# Nanobody mutations against a YozE SAM-like domain-containing protein

The target is a YozE SAM-like domain-containing protein from *Vagococcus*.

Target sequence: MRNKSFHQFVQTKRNPKATDALATLAEEICQDSQFPRFSTEYNEISRYLEDSVNYVQSMDHFDVLWQQYEENT

Starting nanobody, numbered sequentially along the chain: QVQLQESGGGLVQAGGSLRLSCAASGSSIRRSVMGWYRQAPGKEREFVATIGTVRYERYADSVKGRFTISRDNAKNTVYLQMNSLKPEDTAVYYCAVFTLKSRTTFELEYYWGQGTQVTVSS

Here is the predicted structure of the unmutated complex.
């Protein structure tokens, strides 16, 4: 079981000076008040991002961010 | 640098199956997100599937239930098993690996194969 949720992990990666698509996704996730804040489950978060929000430019960015989450837990 | 080479494309009748392979060389893909994309004539390249390093896979809605992505890290190879093929699946299929450019930025780098043609006849 992971010690951090994905949302908690993403908060540690915030960089408001960065303008790339991955940094933009991270910031949007942190600002999304409806995000599943306690989830550690790829499929739950993946479905939420695909179905419930409009700020994801490409799910490829999410897949890379998720890979980093896995490597840090 | 990683280099990718696709194989397994060809002509197949509707309802048939093909298995595409993507052999990587120059670097291990063990810790990389891998994907398959396709491009039909006159259309933009579109997402088909990705596979992570642990247990997650993601599919385009148009292929869910019919296509399966898998990896064999010992062979440094990614596969796309395509079942119940339809004429709409006709395209050049590209394998891709993408990762961060550096440890200090969140920019992605994509490495693409040259593509393999899949043609599904009715």
């Amino acid at each position: 079981m992971r010690n951090k949720s994905f949302h908690q992990f993403v908060q540690t990666k915030r960089n408001p000076k960065a303008t790339d698509a991955l940094a933009t996704l991270a910031e949007e996730i942190c600002q999304d008040s409806q995000f599943p804040r306690f989830s550690t489950e790829y499929n739950e978060i993946s479905r939420y991002l695909e179905d419930s929000v409009n700020y994801v430019q490409s799910m490829d960015h999410f897949d890379v961010l998720w890979q980093q989450y896995e490597e840090n837990t | 640098q990683v280099q990718l080479q696709e194989s397994g494309g060809g002509l197949v009748q509707a309802g048939g199956s093909l298995r595409l392979s993507c052999a990587a060389s120059g670097s291990s893909i063990r810790r990389s997100v891998m994907g398959w994309y396709r491009q039909a004539p006159g259309k933009e390249r579109e997402f088909v599937a990705t596979i992570g390093t642990v247990r997650y896979e993601r599919y385009a809605d148009s292929v869910k239930g019919r296509f399966t992505i898998s990896r064999d890290n010992a062979k440094n190879t990614v596969y796309l098993q395509m079942n119940s093929l339809k004429p709409e699946d006709t395209a050049v299929y590209y394998c891709a690996v993408f990762t961060l450019k550096s440890r200090t930025t969140f920019e992605l780098e994509y490495y693409w194969g040259q593509g393999t043609q899949v043609t599904v006849s009715s």

All structures here are computed rather than measured, so every effect on binding is a prediction.

## 1. Leu108Met

The starting nanobody has no reliable pose, so its CDR3 residue Leu108 has no assignable contacts. Carrying Leu108Met, it is predicted to bind about as before. Methionine is similarly hydrophobic but more flexible, and the pose stays uncertain. The starting sequence remains the working design.

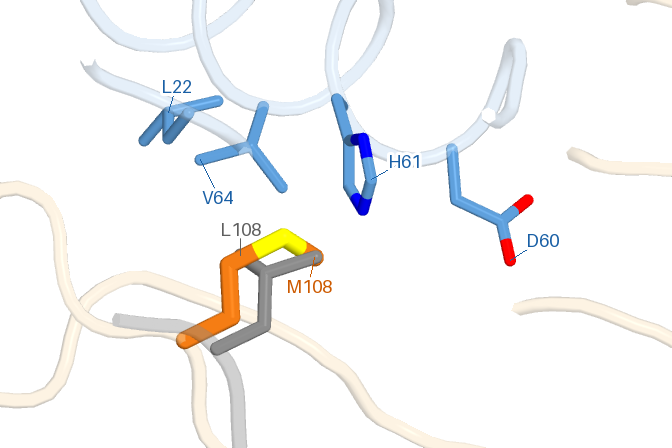
Leu108Met near target Leu22, Asp60, His61 and Val64, with the old side chain gray, the new one orange and target residues blue. Dashes in these pictures mark polar contacts in a single prediction; some don't hold up in repeat predictions, and the text doesn't count them.

## 2. Phe98Tyr

This mutation adds a hydroxyl to Phe98, another CDR3 residue with no established partner. Owing to Phe98Tyr, the predicted interaction is undermined. The mutant also lacks a dependable pose, leaving the loss unexplained.

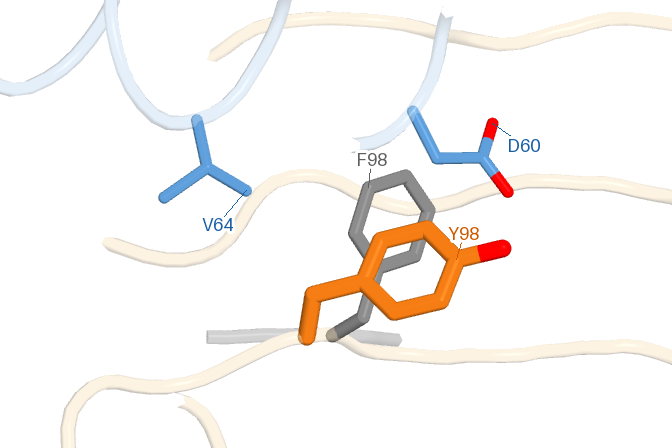
Phe98Tyr with target Asp60 and Val64.

## 3. Phe98Trp

The same phenylalanine becomes the larger tryptophan. In the calculations, Phe98Trp appears to compromise binding. No contacts can be trusted, but the two substitutions together hint that extra bulk is unwelcome here.

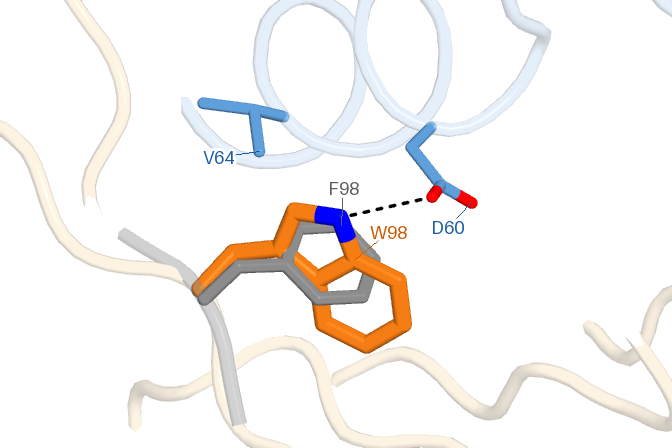
Phe98Trp beside target Asp60 and Val64.

## 4. Leu108Phe

Leu108, still without defined contacts, is exchanged for an aromatic residue. The modeled interaction loses strength against the working design. The pose remains unresolved, though a rigid ring may be harder to accommodate than leucine or methionine.

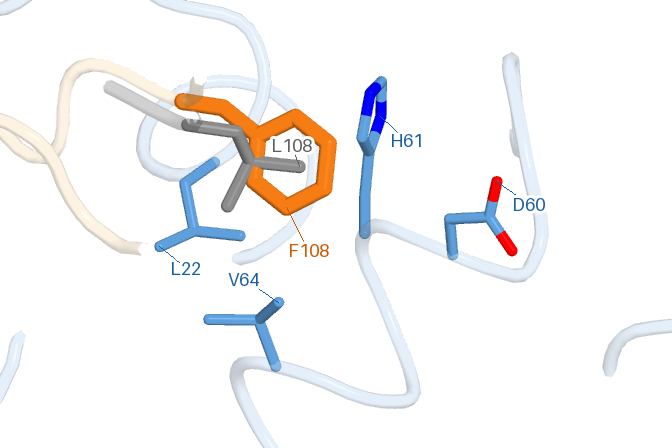
Leu108Phe among target Leu22, Asp60, His61 and Val64.

## 5. Leu100Lys/Phe106Leu

Two CDR3 residues of unknown contacts change together, one gaining a positive charge and the other losing its ring. Modeling suggests that the pair hinders recognition of the target. No credible pose emerges, and the two effects cannot be separated.

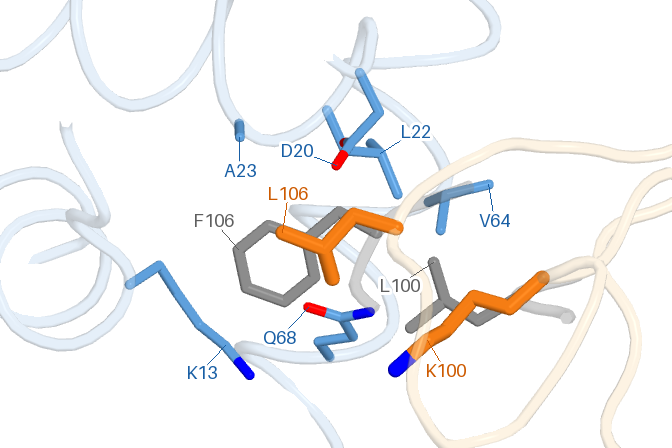
Leu100Lys/Phe106Leu with target residues including Asp20, Leu22 and Val64.

## 6. Val33Glu

Val33 in CDR1, also without an assigned partner, becomes acidic. With Val33Glu, the nanobody is expected to bind less readily. Its placement is too uncertain to show why, and the working design is still the starting sequence.

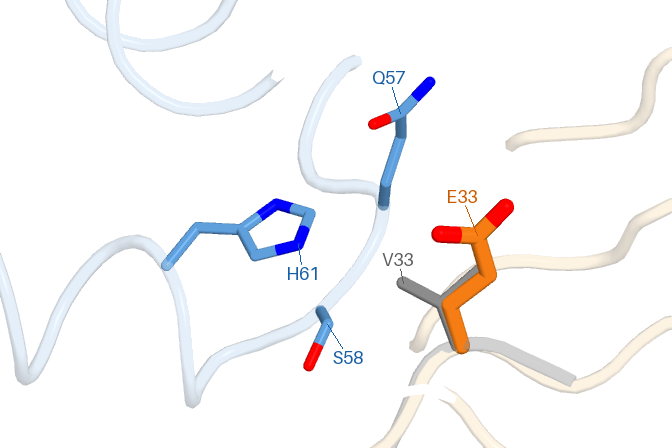
Val33Glu near target Gln57, Ser58 and His61, with the old binder laid onto the new pose.

## 7. Tyr56His/Phe106Gly

Tyr56 in CDR2 takes a smaller ring and Phe106 in CDR3 loses its side chain; neither has defined contacts beforehand. Due to Tyr56His/Phe106Gly, the computed interaction is reinforced, and this mutant becomes the working design.

A well-defined pose now appears. His56 rests against target Tyr42 and Trp66 and hydrogen-bonds to Glu70, while the Gly106 backbone hydrogen-bonds to target Asp20. Histidine combines ring packing with polar bonding, and glycine may let CDR3 approach more closely. Neither mutation can be credited alone.

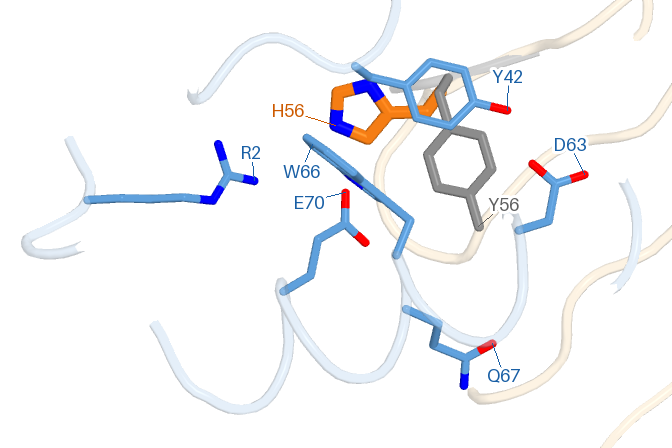
Tyr56His with target residues including Tyr42, Trp66 and Glu70.

## 8. Leu100Asn/Leu108Ser

In the working design, Leu100 lies against target Leu22 and Val64, and Leu108 against Asp60, His61 and Val64. Making both polar appears to compromise predicted binding severely. The pose is no longer reliable. The leucines probably shield a nonpolar patch around Val64 that asparagine and serine cover poorly, although their separate contributions are unknown.

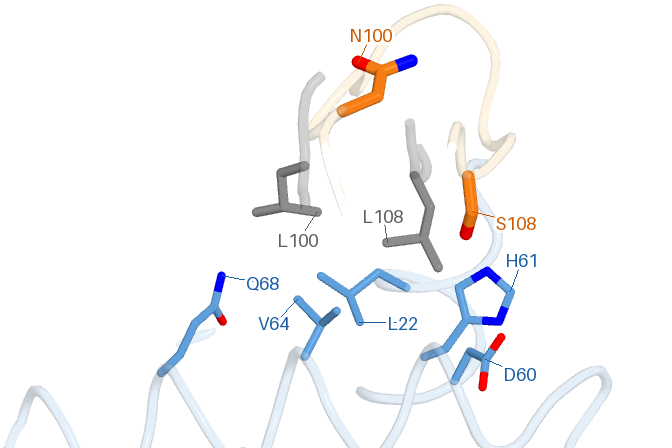
Leu100Asn/Leu108Ser laid onto the earlier design's pose, near target Leu22, Asp60, His61, Val64 and Gln68.

## 9. His56Tyr/Phe98Ile

His56, which contacts target Tyr42, Trp66 and Glu70, reverts to tyrosine, and Phe98, which packs against Asp60 and Val64, becomes isoleucine. The predicted interaction is weaker than that of the working design.

Tyr56 touches the same three residues but hydrogen-bonds to target Gln67 instead of Glu70. Ile98 only grazes its partners, and the nanobody loses both the Leu100 contact with Val64 and the Gly106 bond to Asp20. A loosened CDR3 is a plausible cause, but either mutation could be responsible.

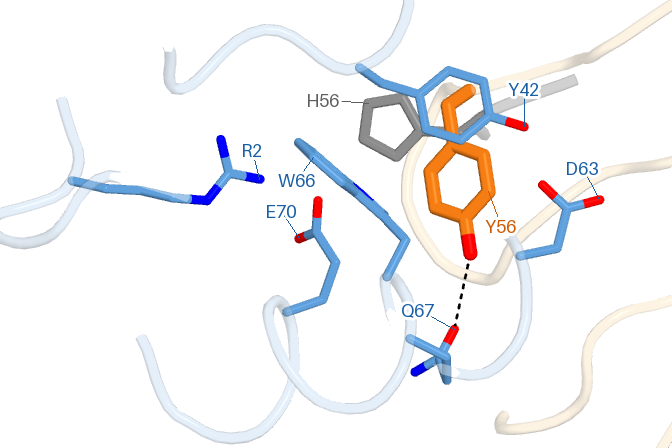
His56Tyr with target residues including Tyr42, Trp66, Gln67 and Glu70.

## 10. Tyr110His

Tyr110 in CDR3 hydrogen-bonds to target Asp60. The model suggests that Tyr110His greatly hinders recognition, and no trustworthy pose remains. Histidine can also donate a hydrogen bond, but it is probably too short to stand in for tyrosine here.

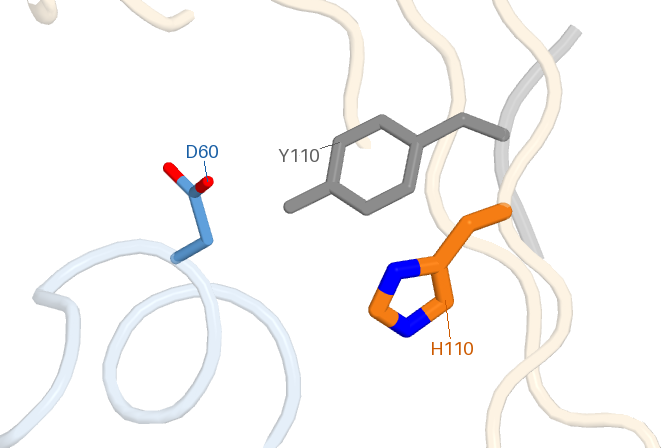
Tyr110His and target Asp60.

## 11. Leu108Ile

Leu108 spans target Asp60, His61 and Val64. Bearing its isomer isoleucine, the nanobody is predicted to bind less readily. Ile108 keeps His61 and Val64 but not Asp60, and the Gly106 bond to target Asp20 disappears. Branching closer to the backbone may shift the loop, suggesting that shape matters as well as hydrophobicity.

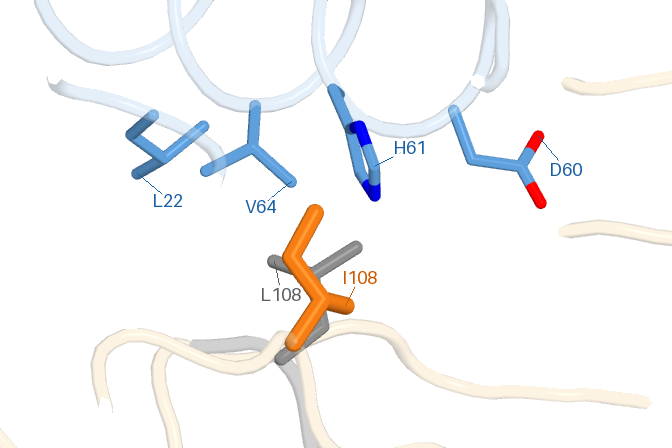
Leu108Ile among target Leu22, Asp60, His61 and Val64.

## 12. Val54Arg

Val54 in CDR2 packs against target Glu70. Through Val54Arg, the modeled interaction is reinforced, and the mutation joins the working design. Arg54 preserves the packing and adds a hydrogen bond to the Glu70 backbone. Its reach and positive charge likely suit this acidic end of the target helix, although no salt bridge is seen.

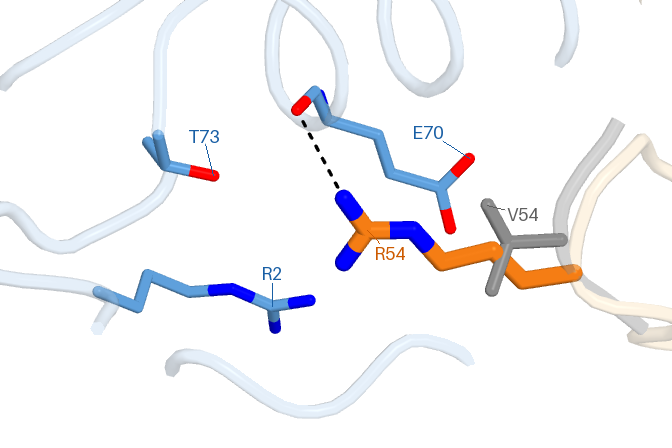
Val54Arg with target Arg2, Glu70 and Thr73.

## 13. His56Thr

In the updated working design, His56 packs against target Tyr42. According to the predictions, His56Thr sharply compromises binding, and the pose becomes uncertain. Both histidine and tyrosine can lie against Tyr42, so the small threonine probably lacks the necessary ring surface.

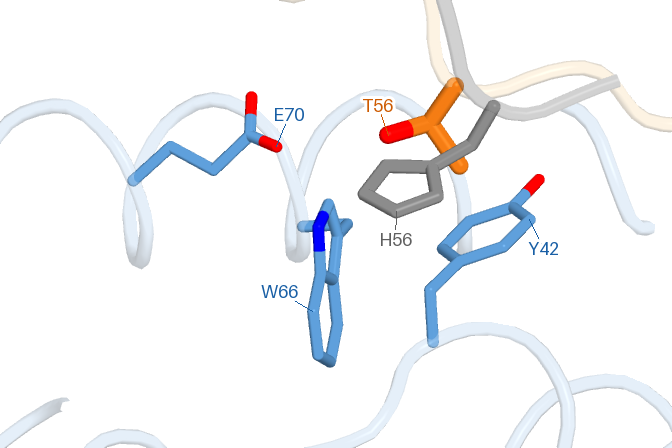
His56Thr near target Tyr42, Trp66 and Glu70.

## 14. Phe98Pro

Phe98 sits against target Asp60 and Val64. The proline mutant's computed interaction loses strength relative to the working design. Pro98 only brushes Val64, and new packing elsewhere, of nanobody Thr53 on target Gln67 and Tyr110 on Asp60, does not compensate. Proline likely leaves the site underfilled and may constrain the base of CDR3.

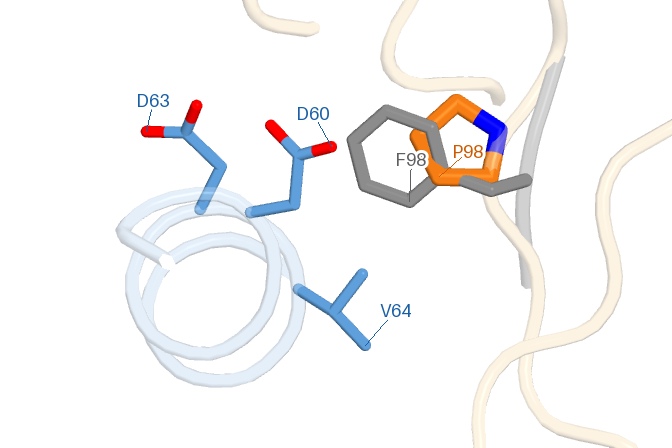
Phe98Pro with target Asp60, Asp63 and Val64.

## 15. Phe98Leu

The same phenylalanine, contacting target Asp60 and Val64, becomes leucine. Modeling suggests that Phe98Leu greatly enhances recognition, and it is carried into the working design.

Leu98 retains both contacts, and the gains appear elsewhere. Nanobody Thr53 packs against target Gln67, Gly106 forms a backbone-to-backbone hydrogen bond with Leu22, and Glu107 bonds to the Ala21 backbone. Leucine may be compact enough to let the loops settle closer than aromatic residues allow, while still reaching a surface that isoleucine and proline hardly touch.

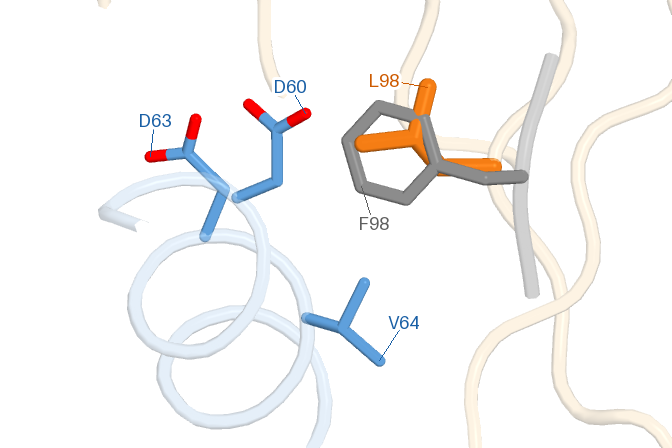
Phe98Leu with target Asp60, Asp63 and Val64.

## 16. Ile29Leu

Ile29 in CDR1 makes no persistent contact with the target. With Ile29Leu, the nanobody is expected to bind less readily, so Ile29 stays. Leu29 makes no lasting contact either, so the interface does not explain the loss; an effect on loop shape is possible.

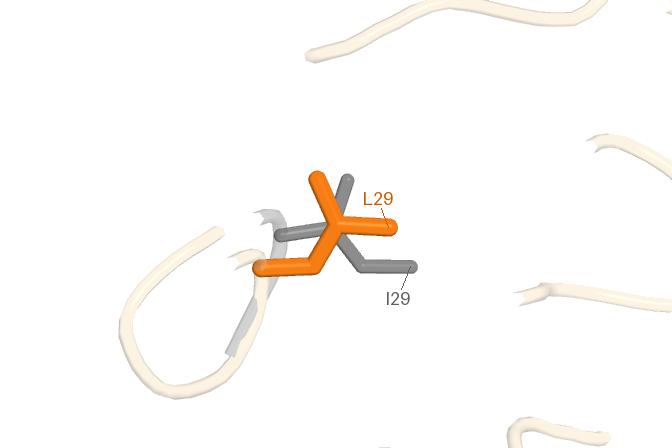
Ile29Leu, with no target residue close enough to be drawn.

## Final design and target preferences

The best design is mutant 15, which carries Val54Arg/Tyr56His/Phe98Leu/Phe106Gly. It has a well-defined modeled interface and is predicted to bind far better than the starting nanobody.

Final sequence: QVQLQESGGGLVQAGGSLRLSCAASGSSIRRSVMGWYRQAPGKEREFVATIGTRRHERYADSVKGRFTISRDNAKNTVYLQMNSLKPEDTAVYYCAVLTLKSRTTGELEYYWGQGTQVTVSS

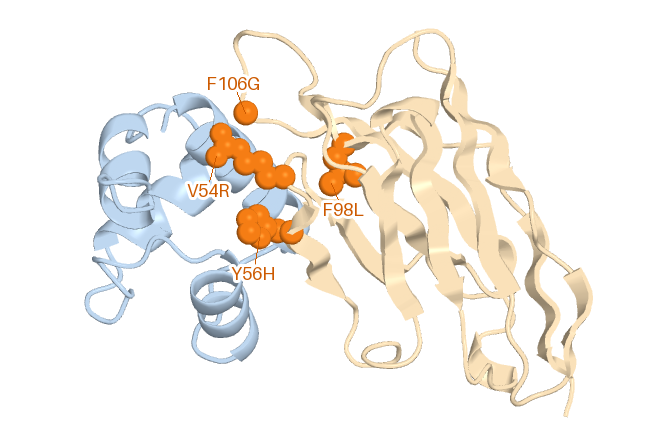
The final complex, with the target pale blue, the nanobody pale orange and the side chains that differ from the start as orange spheres.

The predictions favor leucines at nanobody positions 98, 100 and 108, gathered around target Val64 and, for Leu108, reaching Leu22 and His61. Beside them, the target's acidic residues take polar partners: Asp60 hydrogen-bonds to nanobody Tyr110 and framework Tyr37, and both Asp60 and Asp63 form salt bridges with Arg58. Of these three nanobody residues, only Tyr110 is tested by mutation.

At one edge, the models favor a ring at position 56 against target Tyr42 and an arginine at 54 reaching Glu70. At the other, Gly106 and Glu107 engage target Asp20 through Leu22, largely by backbone hydrogen bonds.

The predictions disfavor aromatic residues or proline at 98, phenylalanine or isoleucine at 108, and polar replacement of Leu100 and Leu108 together. They also argue against threonine at 56, histidine at 110, leucine at 29 and glutamate at 33, where the final design's valine lies against target Asp63 and Gln67.